Q: The target is an HMA domain-containing protein from unclassified Candidatus Micrarchaeota.

Target sequence: MKKKVGIIGMTCHSCETLLTEAALEVKGVSSARADAKKGVLEVEVENAAALRNVFKAVEESGYSVKGVE

Starting minibinder: SRLTRKAFEKLNEVKRVAQSKLSDEEKVKRIEKIERELLGIAKDDPKLQRFIRRHFGVLLRTVANGEDAMPFLNAMEPARRNILQ

In silico complex, binder last:
Amino acid sequence: MKKKVGIIGMTCHSCETLLTEAALEVKGVSSARADAKKGVLEVEVENAAALRNVFKAVEESGYSVKGVE
Amino acid sequence: SRLTRKAFEKLNEVKRVAQSKLSDEEKVKRIEKIERELLGIAKDDPKLQRFIRRHFGVLLRTVANGEDAMPFLNAMEPARRNILQ
Repeated sequence: MKKKVGIIGMTCHSCETLLTEAALEVKGVSSARADAKKGVLEVEVENAAALRNVFKAVEESGYSVKGVE
Repeated sequence: SRLTRKAFEKLNEVKRVAQSKLSDEEKVKRIEKIERELLGIAKDDPKLQRFIRRHFGVLLRTVANGEDAMPFLNAMEPARRNILQ
């Protein structure tokens, strides 16, 4: 299932790279793309548990989640 | 008073290296040394180790590519405080 995760503080290309790679390390994530212009991390996840672990990975990277679509 | 003060000093040194006139290769060498020192400080904190490895991995590639690392380092300031505090 495809989800857009709203991110606070993602302001540069290297920030996008960091969050994309952090999300891809999560089990159950098949694709990830961070977009600083939109302030979202787009992920394709197997299930809700993988999505919750994406939230943890974002927060452990020092960024904050502001919502999900 | 925690190891936080030492970590801030090391992260400030990273900024000085990134802004220096050293070659990209020498910047990478110095930043790699700082990463190892920070990982030593964080030896008992797996979350902090993961934070350090992720951020320095991206930072080192940014510097090795000759890119300006300051936008990334400035964005990291709030995140650094949240994790190190």

All structures and binding changes here are computational predictions, not observations.

In the binder, His55 on helix 3 rests against target Leu18 and Ser61 and hydrogen-bonds to the Ser61 backbone. On helix 4, Pro71 grazes target Cys12 and Ala79 meets target Gly62. What do His55Leu, Pro71Glu and Ala79Asp do?

A: They bring a large predicted loss, so the starting design remains the parent, the best design so far. No reliable bound structure emerges. Leucine cannot make histidine's hydrogen bond, and aspartate may be costly to bury against a glycine, but either explanation is an inference.

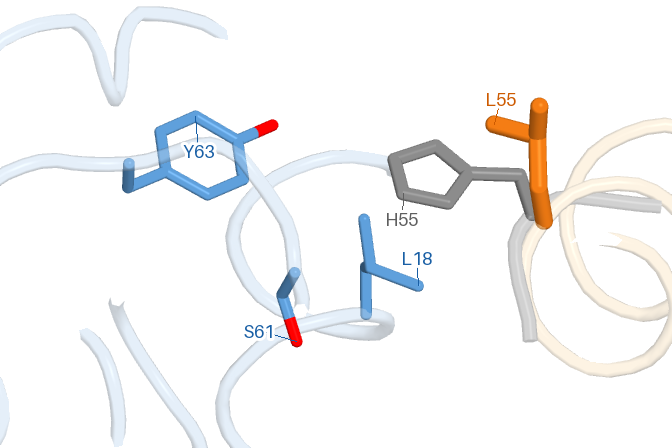
His55Leu is shown near target Leu18, Ser61 and Tyr63, with the old side chain gray, the new one orange and target residues blue. Only one of the repeated predictions is pictured each time, with dashes for its possible hydrogen bonds; the discussion ignores those that don't recur across predictions.

Q: Binder Val58 touches target Ser14 and Leu18, Arg61 forms a salt bridge with target Glu21, and Phe72 covers target Cys12, Ser14, Cys15 and Leu18. What about Val58Ser, Arg61Thr and Phe72Trp?

A: Predicted affinity is far lower, and the binder cannot be placed with confidence. Removing a nonpolar contact and a charge pair while enlarging the ring could spoil the fit in several ways.

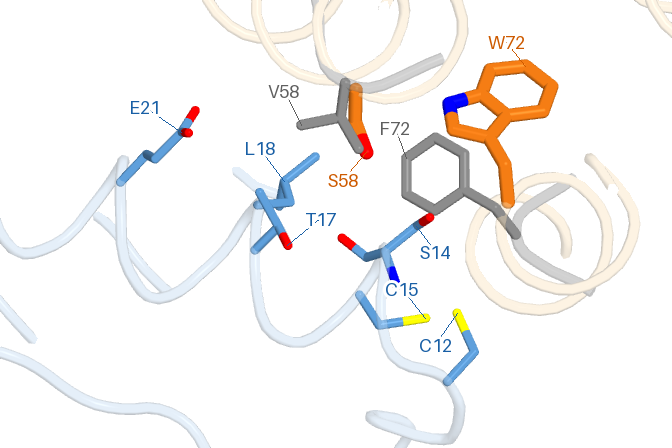
Val58Ser and Phe72Trp are overlaid on the parent's pose near target Cys12, Ser14, Cys15 and Leu18.

Q: How do Phe51Met and Ala79Val fare? The old side chains lie against target Ser61 and Gly62, respectively.

A: They are predicted to weaken binding. Met51 still meets target Ser61, but Val79 has no lasting contact. Binder His55 also lets go of target Ser61, and Thr62 loses its hydrogen bond to target Ser14. Branched valine may fit poorly where alanine sits close.

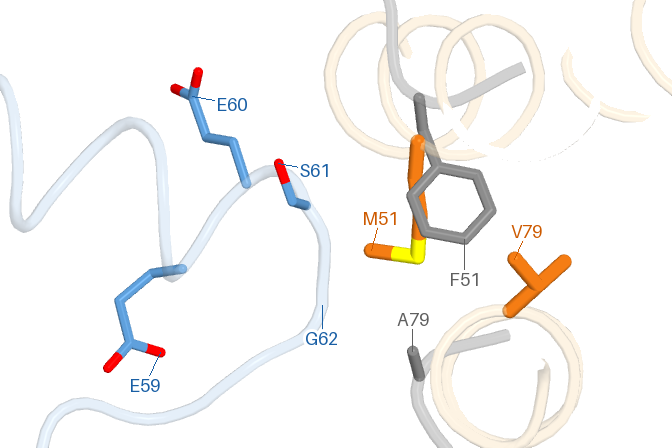
Phe51Met and Ala79Val appear beside target Glu60, Ser61 and Gly62.

Q: Binder Arg54 touches target Ala22 and pairs with Glu25, while Val58, a helical turn away, meets target Ser14 and Leu18. What follows from Arg54Glu and Val58Phe?

A: The pair is predicted to be very damaging, and no dependable pose results. Glutamate would probably repel target Glu25, and phenylalanine may be too bulky for valine's place.

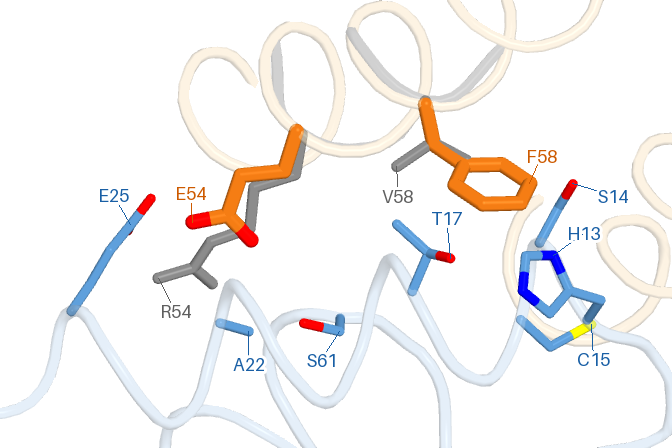
Arg54Glu and Val58Phe are superimposed on the parent's pose near target Ser14, Ala22 and Glu25.

Q: Binder Lys47 on helix 3 only brushes target Glu60, and Met76 and Pro78 on helix 4 have no steady partner. What do Lys47Arg, Met76Leu and Pro78Ala give?

A: A large predicted gain, and this variant becomes the parent. The contacts do not explain it: Arg47 still only brushes target Glu60, and the other two remain unengaged. Replacing proline, which interrupts backbone hydrogen bonding, may steady helix 4, but no substitution can be credited alone.

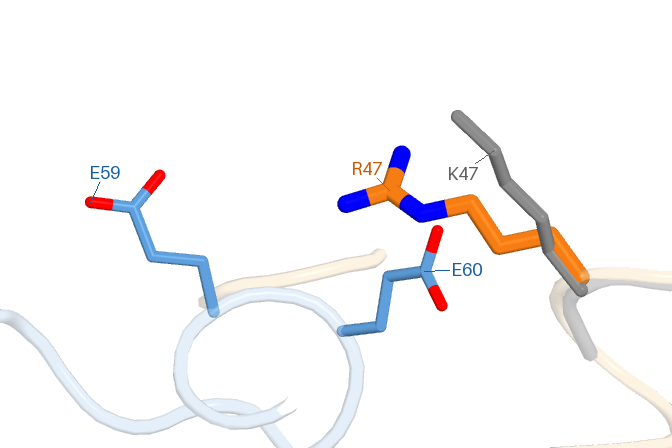
Lys47Arg is drawn with target Glu59 and Glu60.

Q: In this parent, Asn82 touches target Gly62 and bonds to its backbone. Val58 still meets target Ser14 and Leu18, and Arg61 pairs with target Glu21. How do Val58Ala, Arg61Lys and Asn82Gln compare?

A: The variant is far inferior by the score. Lys61 keeps the salt bridge, Ala58 reaches only target Leu18, and Gln82 stays on target Gly62 but bonds to Ser64 instead. These are conservative substitutions, which suggests that exact size and reach matter.

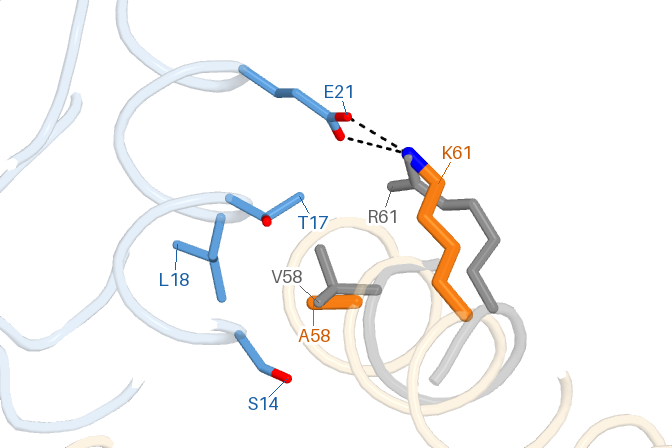
Val58Ala and Arg61Lys are shown with target Ser14, Leu18 and Glu21.

Q: What about Phe51Leu and Arg54Met, where the phenylalanine rests on target Ser61 and the arginine engages target Ala22 and Glu25?

A: Predicted affinity is much lower. Leu51 moves to target Glu60, and Met54 lies along target Leu18, Ala22 and Glu25. Binder Pro71 settles on target Cys12, but Asn82 leaves target Gly62. The added packing apparently cannot make up for the lost salt bridge and hydrogen bond.

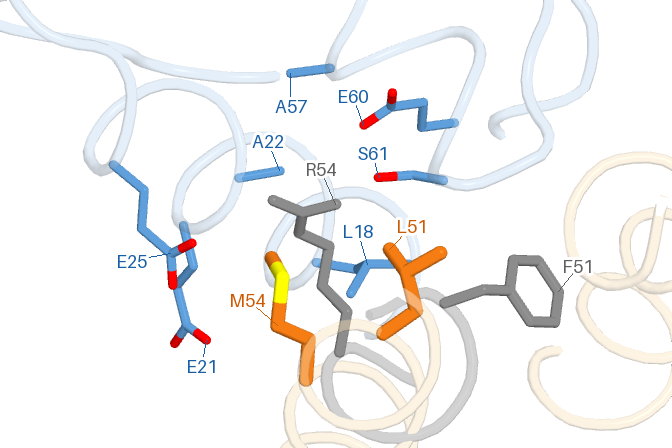
Arg54Met and Phe51Leu appear among target Leu18, Ala22, Glu25, Glu60 and Ser61.

Q: Suppose Phe51His and Phe72Ile replace both the ring on target Ser61 and the ring over target Cys12, Ser14, Cys15 and Leu18?

A: That is predicted to weaken binding greatly. The binder shifts, with His51 hydrogen-bonding to target Glu60 and Ile72 retaining only target Leu18. Some packing appears elsewhere, but binder Arg50 loses its salt bridge to target Glu60, and Ala79 leaves target Gly62. The two phenyl rings may help set the binder's orientation.

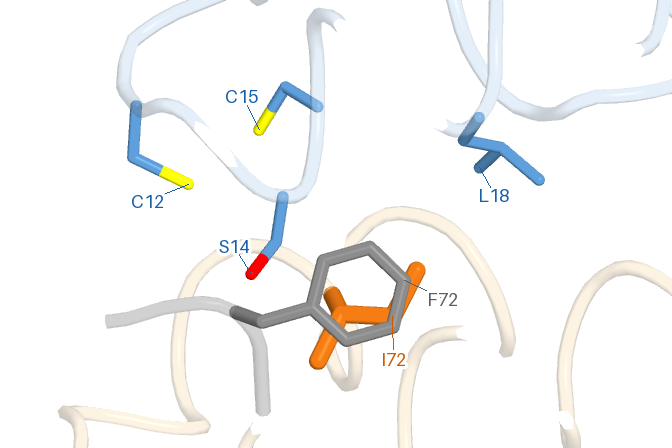
Phe72Ile is shown beside target Cys12, Ser14, Cys15 and Leu18.

Q: And Phe72Glu at that same cysteine and leucine patch, with Glu67Thr at a binder loop residue that skims target Ser14?

A: The predicted loss is large. Glu72 touches only target Ser14, Thr67 has no stable contact, and Thr62 loses its hydrogen bond. A carboxylate prefers water, so it is probably a poor cover for this largely nonpolar patch.

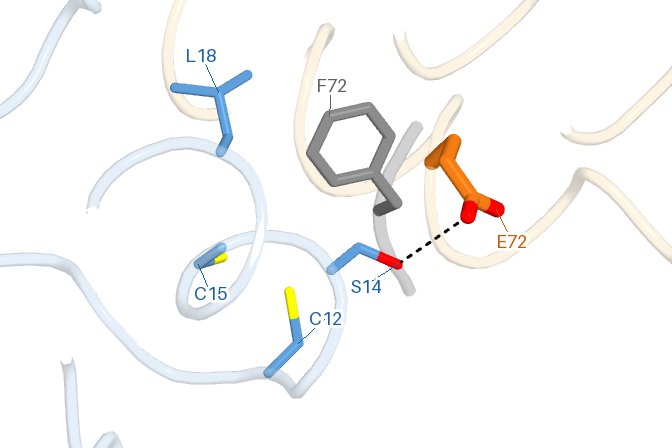
Phe72Glu is drawn with target Cys12, Ser14, Cys15 and Leu18.

Q: Phe72Leu keeps the side chain over that patch hydrophobic. How does it do with Ala79Asn, at the position touching target Gly62?

A: The combination is predicted to be very damaging. Leu72 contacts only target Ser14, although Asn79 reaches target Gly62 and Tyr63. Hydrophobicity alone seems insufficient, as leucine lacks the broad face with which phenylalanine spans the patch.

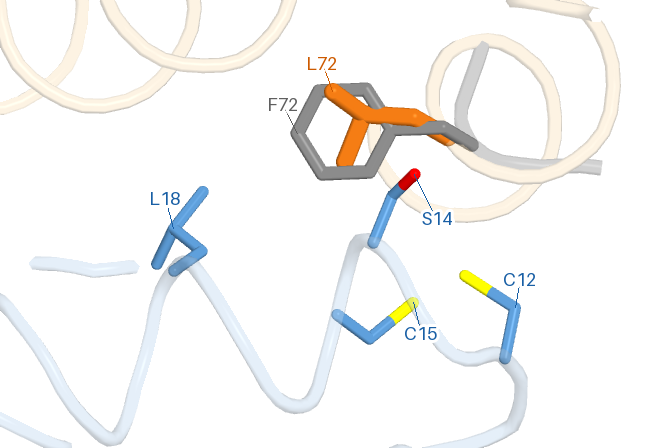
Phe72Leu appears next to target Cys12, Ser14, Cys15 and Leu18.

Q: What happens with Phe51Trp, at the contact with target Ser61, and Glu67Arg, at the faint one with target Ser14?

A: Predicted affinity falls far below the parent's. Trp51 hydrogen-bonds to the target's Ser61 backbone and Arg67 to target His13. However, binder Arg50 loses its salt bridge to target Glu60, and Asn82 releases target Gly62. The new bonds may come at the expense of more useful ones.

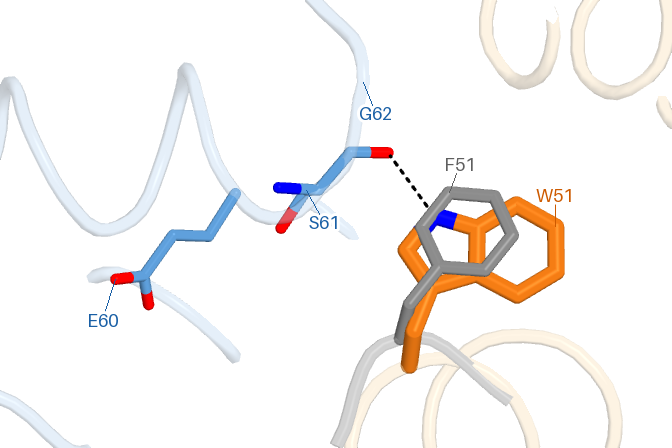
Phe51Trp is shown with target Glu60, Ser61 and Gly62.

Q: Neither binder Lys15 on helix 1 nor Arg80 on helix 4 consistently touches the target. What do Lys15Met and Arg80Met do?

A: They are predicted to be advantageous, and both carry forward into the new parent. Neither methionine holds a target contact, but binder Arg54 now rests on target Leu18 and Ile83 on target Glu60. The effect is presumably indirect, perhaps through how the helices settle together.

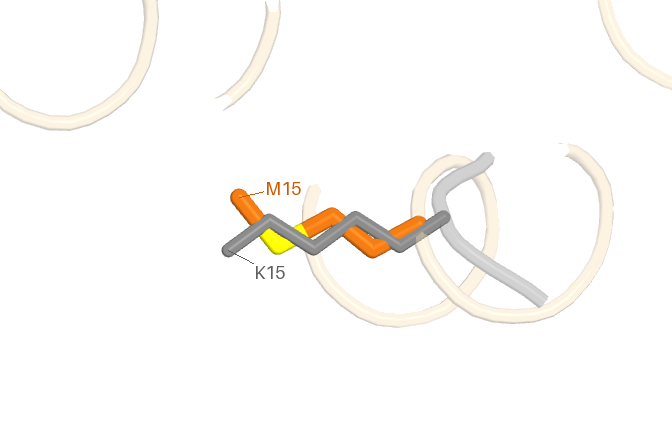
Lys15Met is shown with no target residue near enough to draw.

Q: Binder Arg54 now engages target Leu18, Ala22 and Glu25, His55 meets target Leu18 and Ser61, and Phe72 covers the cysteine patch. What about Arg54Ile, His55Tyr and Phe72Val?

A: This variant is far inferior by the score, with no trustworthy placement on the target. All three old side chains touch target Leu18, so replacing them together plausibly dismantles the center of the interface.

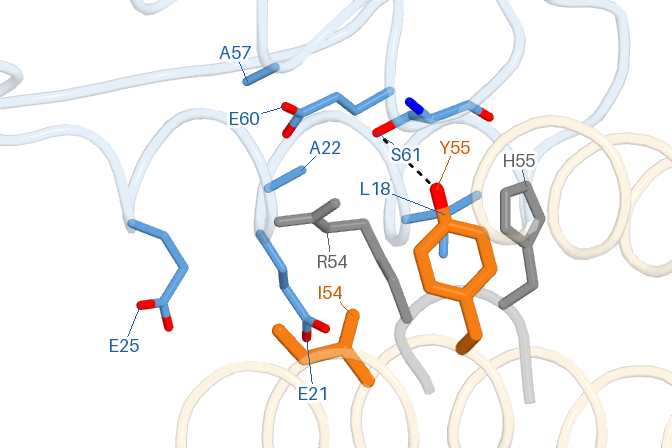
His55Tyr and Arg54Ile are drawn near target Leu18, Ala22, Glu25 and Ser61.

Q: The parent's Arg47 lies against target Glu60, Phe51 against target Ser61, and Phe72 over the cysteine patch. How do Arg47Ile, Phe51Leu and Phe72Arg fare?

A: They give a large predicted loss. The binder repositions: Arg72 pairs with target Glu21, while Arg61 loses that partner and Val58 and Thr62 leave target Ser14. Leu51 meets target Gly62 and makes a backbone hydrogen bond with Glu60, and Ile47 has no steady contact. The new arginine may draw the binder out of register.

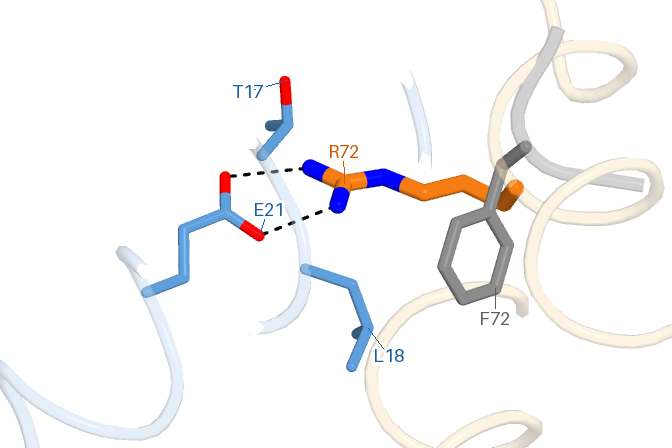
Phe72Arg appears with target Thr17, Leu18 and Glu21, with the parent overlaid on the variant's pose.

Q: What of Arg47Tyr, Arg54Leu and Ala79Asn? The first old residue touches target Glu60, the second Leu18, Ala22 and Glu25, and the third Gly62.

A: Predicted affinity is lower. Tyr47 stays on target Glu60, Leu54 keeps only target Leu18, and Asn79 adds a hydrogen bond to target Tyr63. Binder Arg50 picks up a salt bridge to target Glu25, which may partly offset the one lost with Arg54.

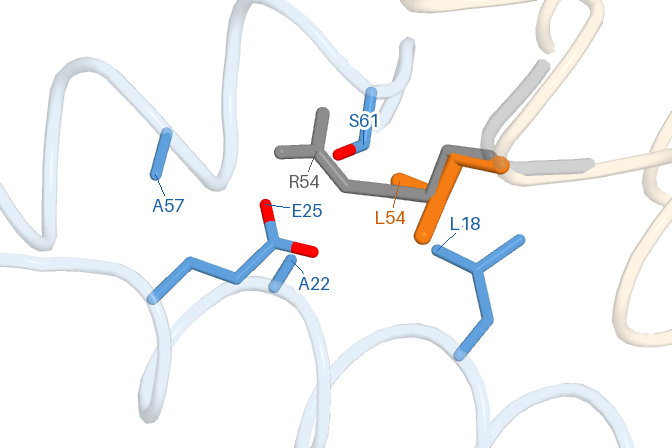
Arg54Leu is shown among target Leu18, Ala22 and Glu25.

Q: Binder Arg61 pairs with target Glu21, and Glu67 hardly reaches target Ser14. What results from Arg61Tyr and Glu67Arg?

A: They are predicted to weaken binding sharply. Neither new side chain keeps a target contact. The missing salt bridge is a likely cause, though Glu67Arg appears in an earlier predicted loss and may contribute.

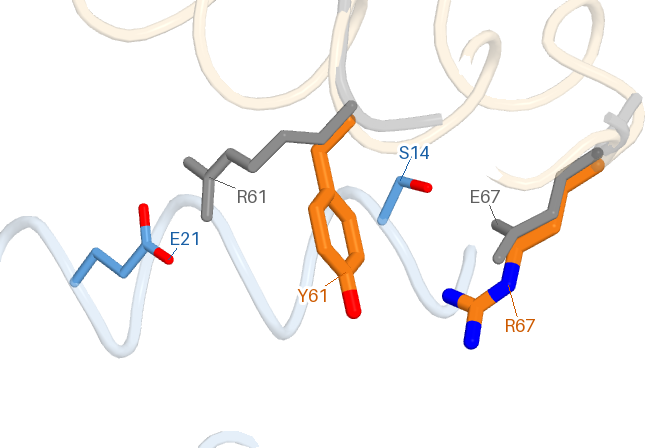
Arg61Tyr and Glu67Arg are drawn with target Ser14 and Glu21.

Q: What about His55Gln, where histidine touches target Leu18 and bonds to the Ser61 backbone, together with Phe72Ser at the cysteine patch?

A: The predicted loss is large. Gln55 preserves both of those interactions, while Ser72 only hydrogen-bonds to target Ser14, which loses its bond to binder Thr62. That points toward the missing ring, without clearing glutamine.

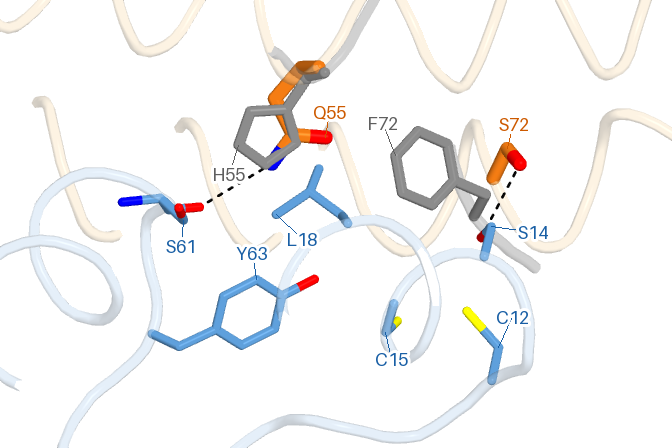
His55Gln and Phe72Ser appear with target Cys12, Ser14, Cys15, Leu18 and Ser61.

Q: Binder Leu38 on helix 2 has no regular target contact, and Pro71 grazes target Cys12. How do Leu38Met and Pro71Asp do?

A: They are predicted to be tolerated, with essentially no change, and the parent is kept. Met38 remains unengaged and Asp71 still only grazes target Cys12, so these positions probably contribute little to the interface.

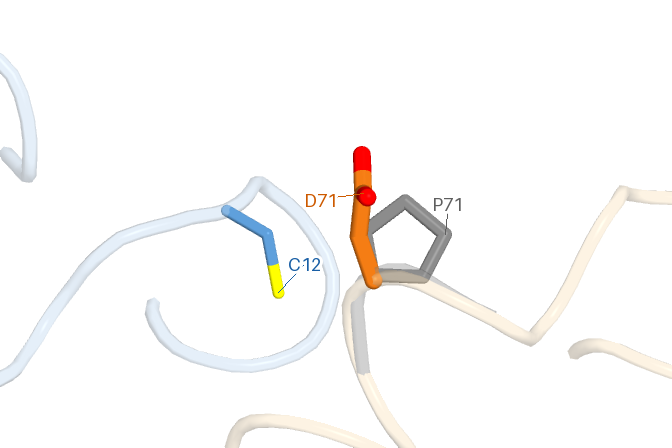
Pro71Asp is shown beside target Cys12.

Q: Which design is best overall?

A: The one carrying Lys47Arg, Met76Leu and Pro78Ala plus Lys15Met and Arg80Met. Its predicted affinity is far higher than the starting design's, and its interface is confidently modelled.

Final sequence: SRLTRKAFEKLNEVMRVAQSKLSDEEKVKRIEKIERELLGIAKDDPRLQRFIRRHFGVLLRTVANGEDAMPFLNALEAAMRNILQ

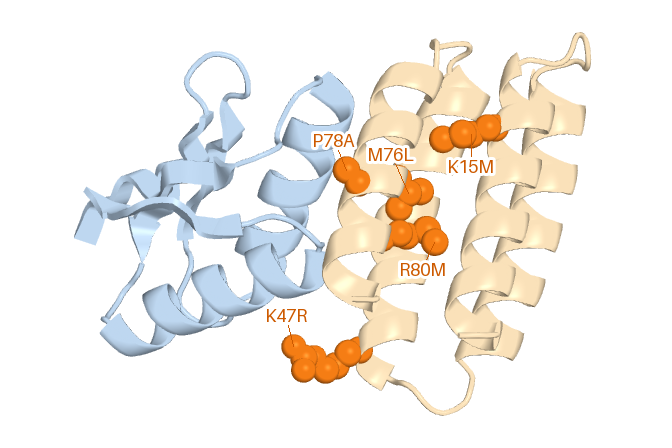
The whole final complex has the target in pale blue and the binder in pale orange, with side chains changed from the start as orange spheres.

Q: What does this target want from a binder?

A: The predictions favor a closely fitted center on binder helices 3 and 4: the Phe72 ring across target Cys12, Ser14, Cys15 and Leu18, compact Val58 beside it, and His55 touching target Leu18 while bonding to the Ser61 backbone. Binder Phe51 rests on target Ser61, small Ala79 and polar Asn82 meet target Gly62, and the Thr62 hydroxyl bonds to target Ser14.

They also favor positive charges facing the target's glutamates, with binder Arg50, Arg54 and Arg61 paired to Glu60, Glu25 and Glu21, respectively. They disfavor replacing either phenylalanine, resizing Val58 or Ala79, and giving up salt bridges for extra packing, although these lessons come from combined substitutions. The predicted gains come from leaving the main contact residues intact and changing positions at or beyond the edge of the interface.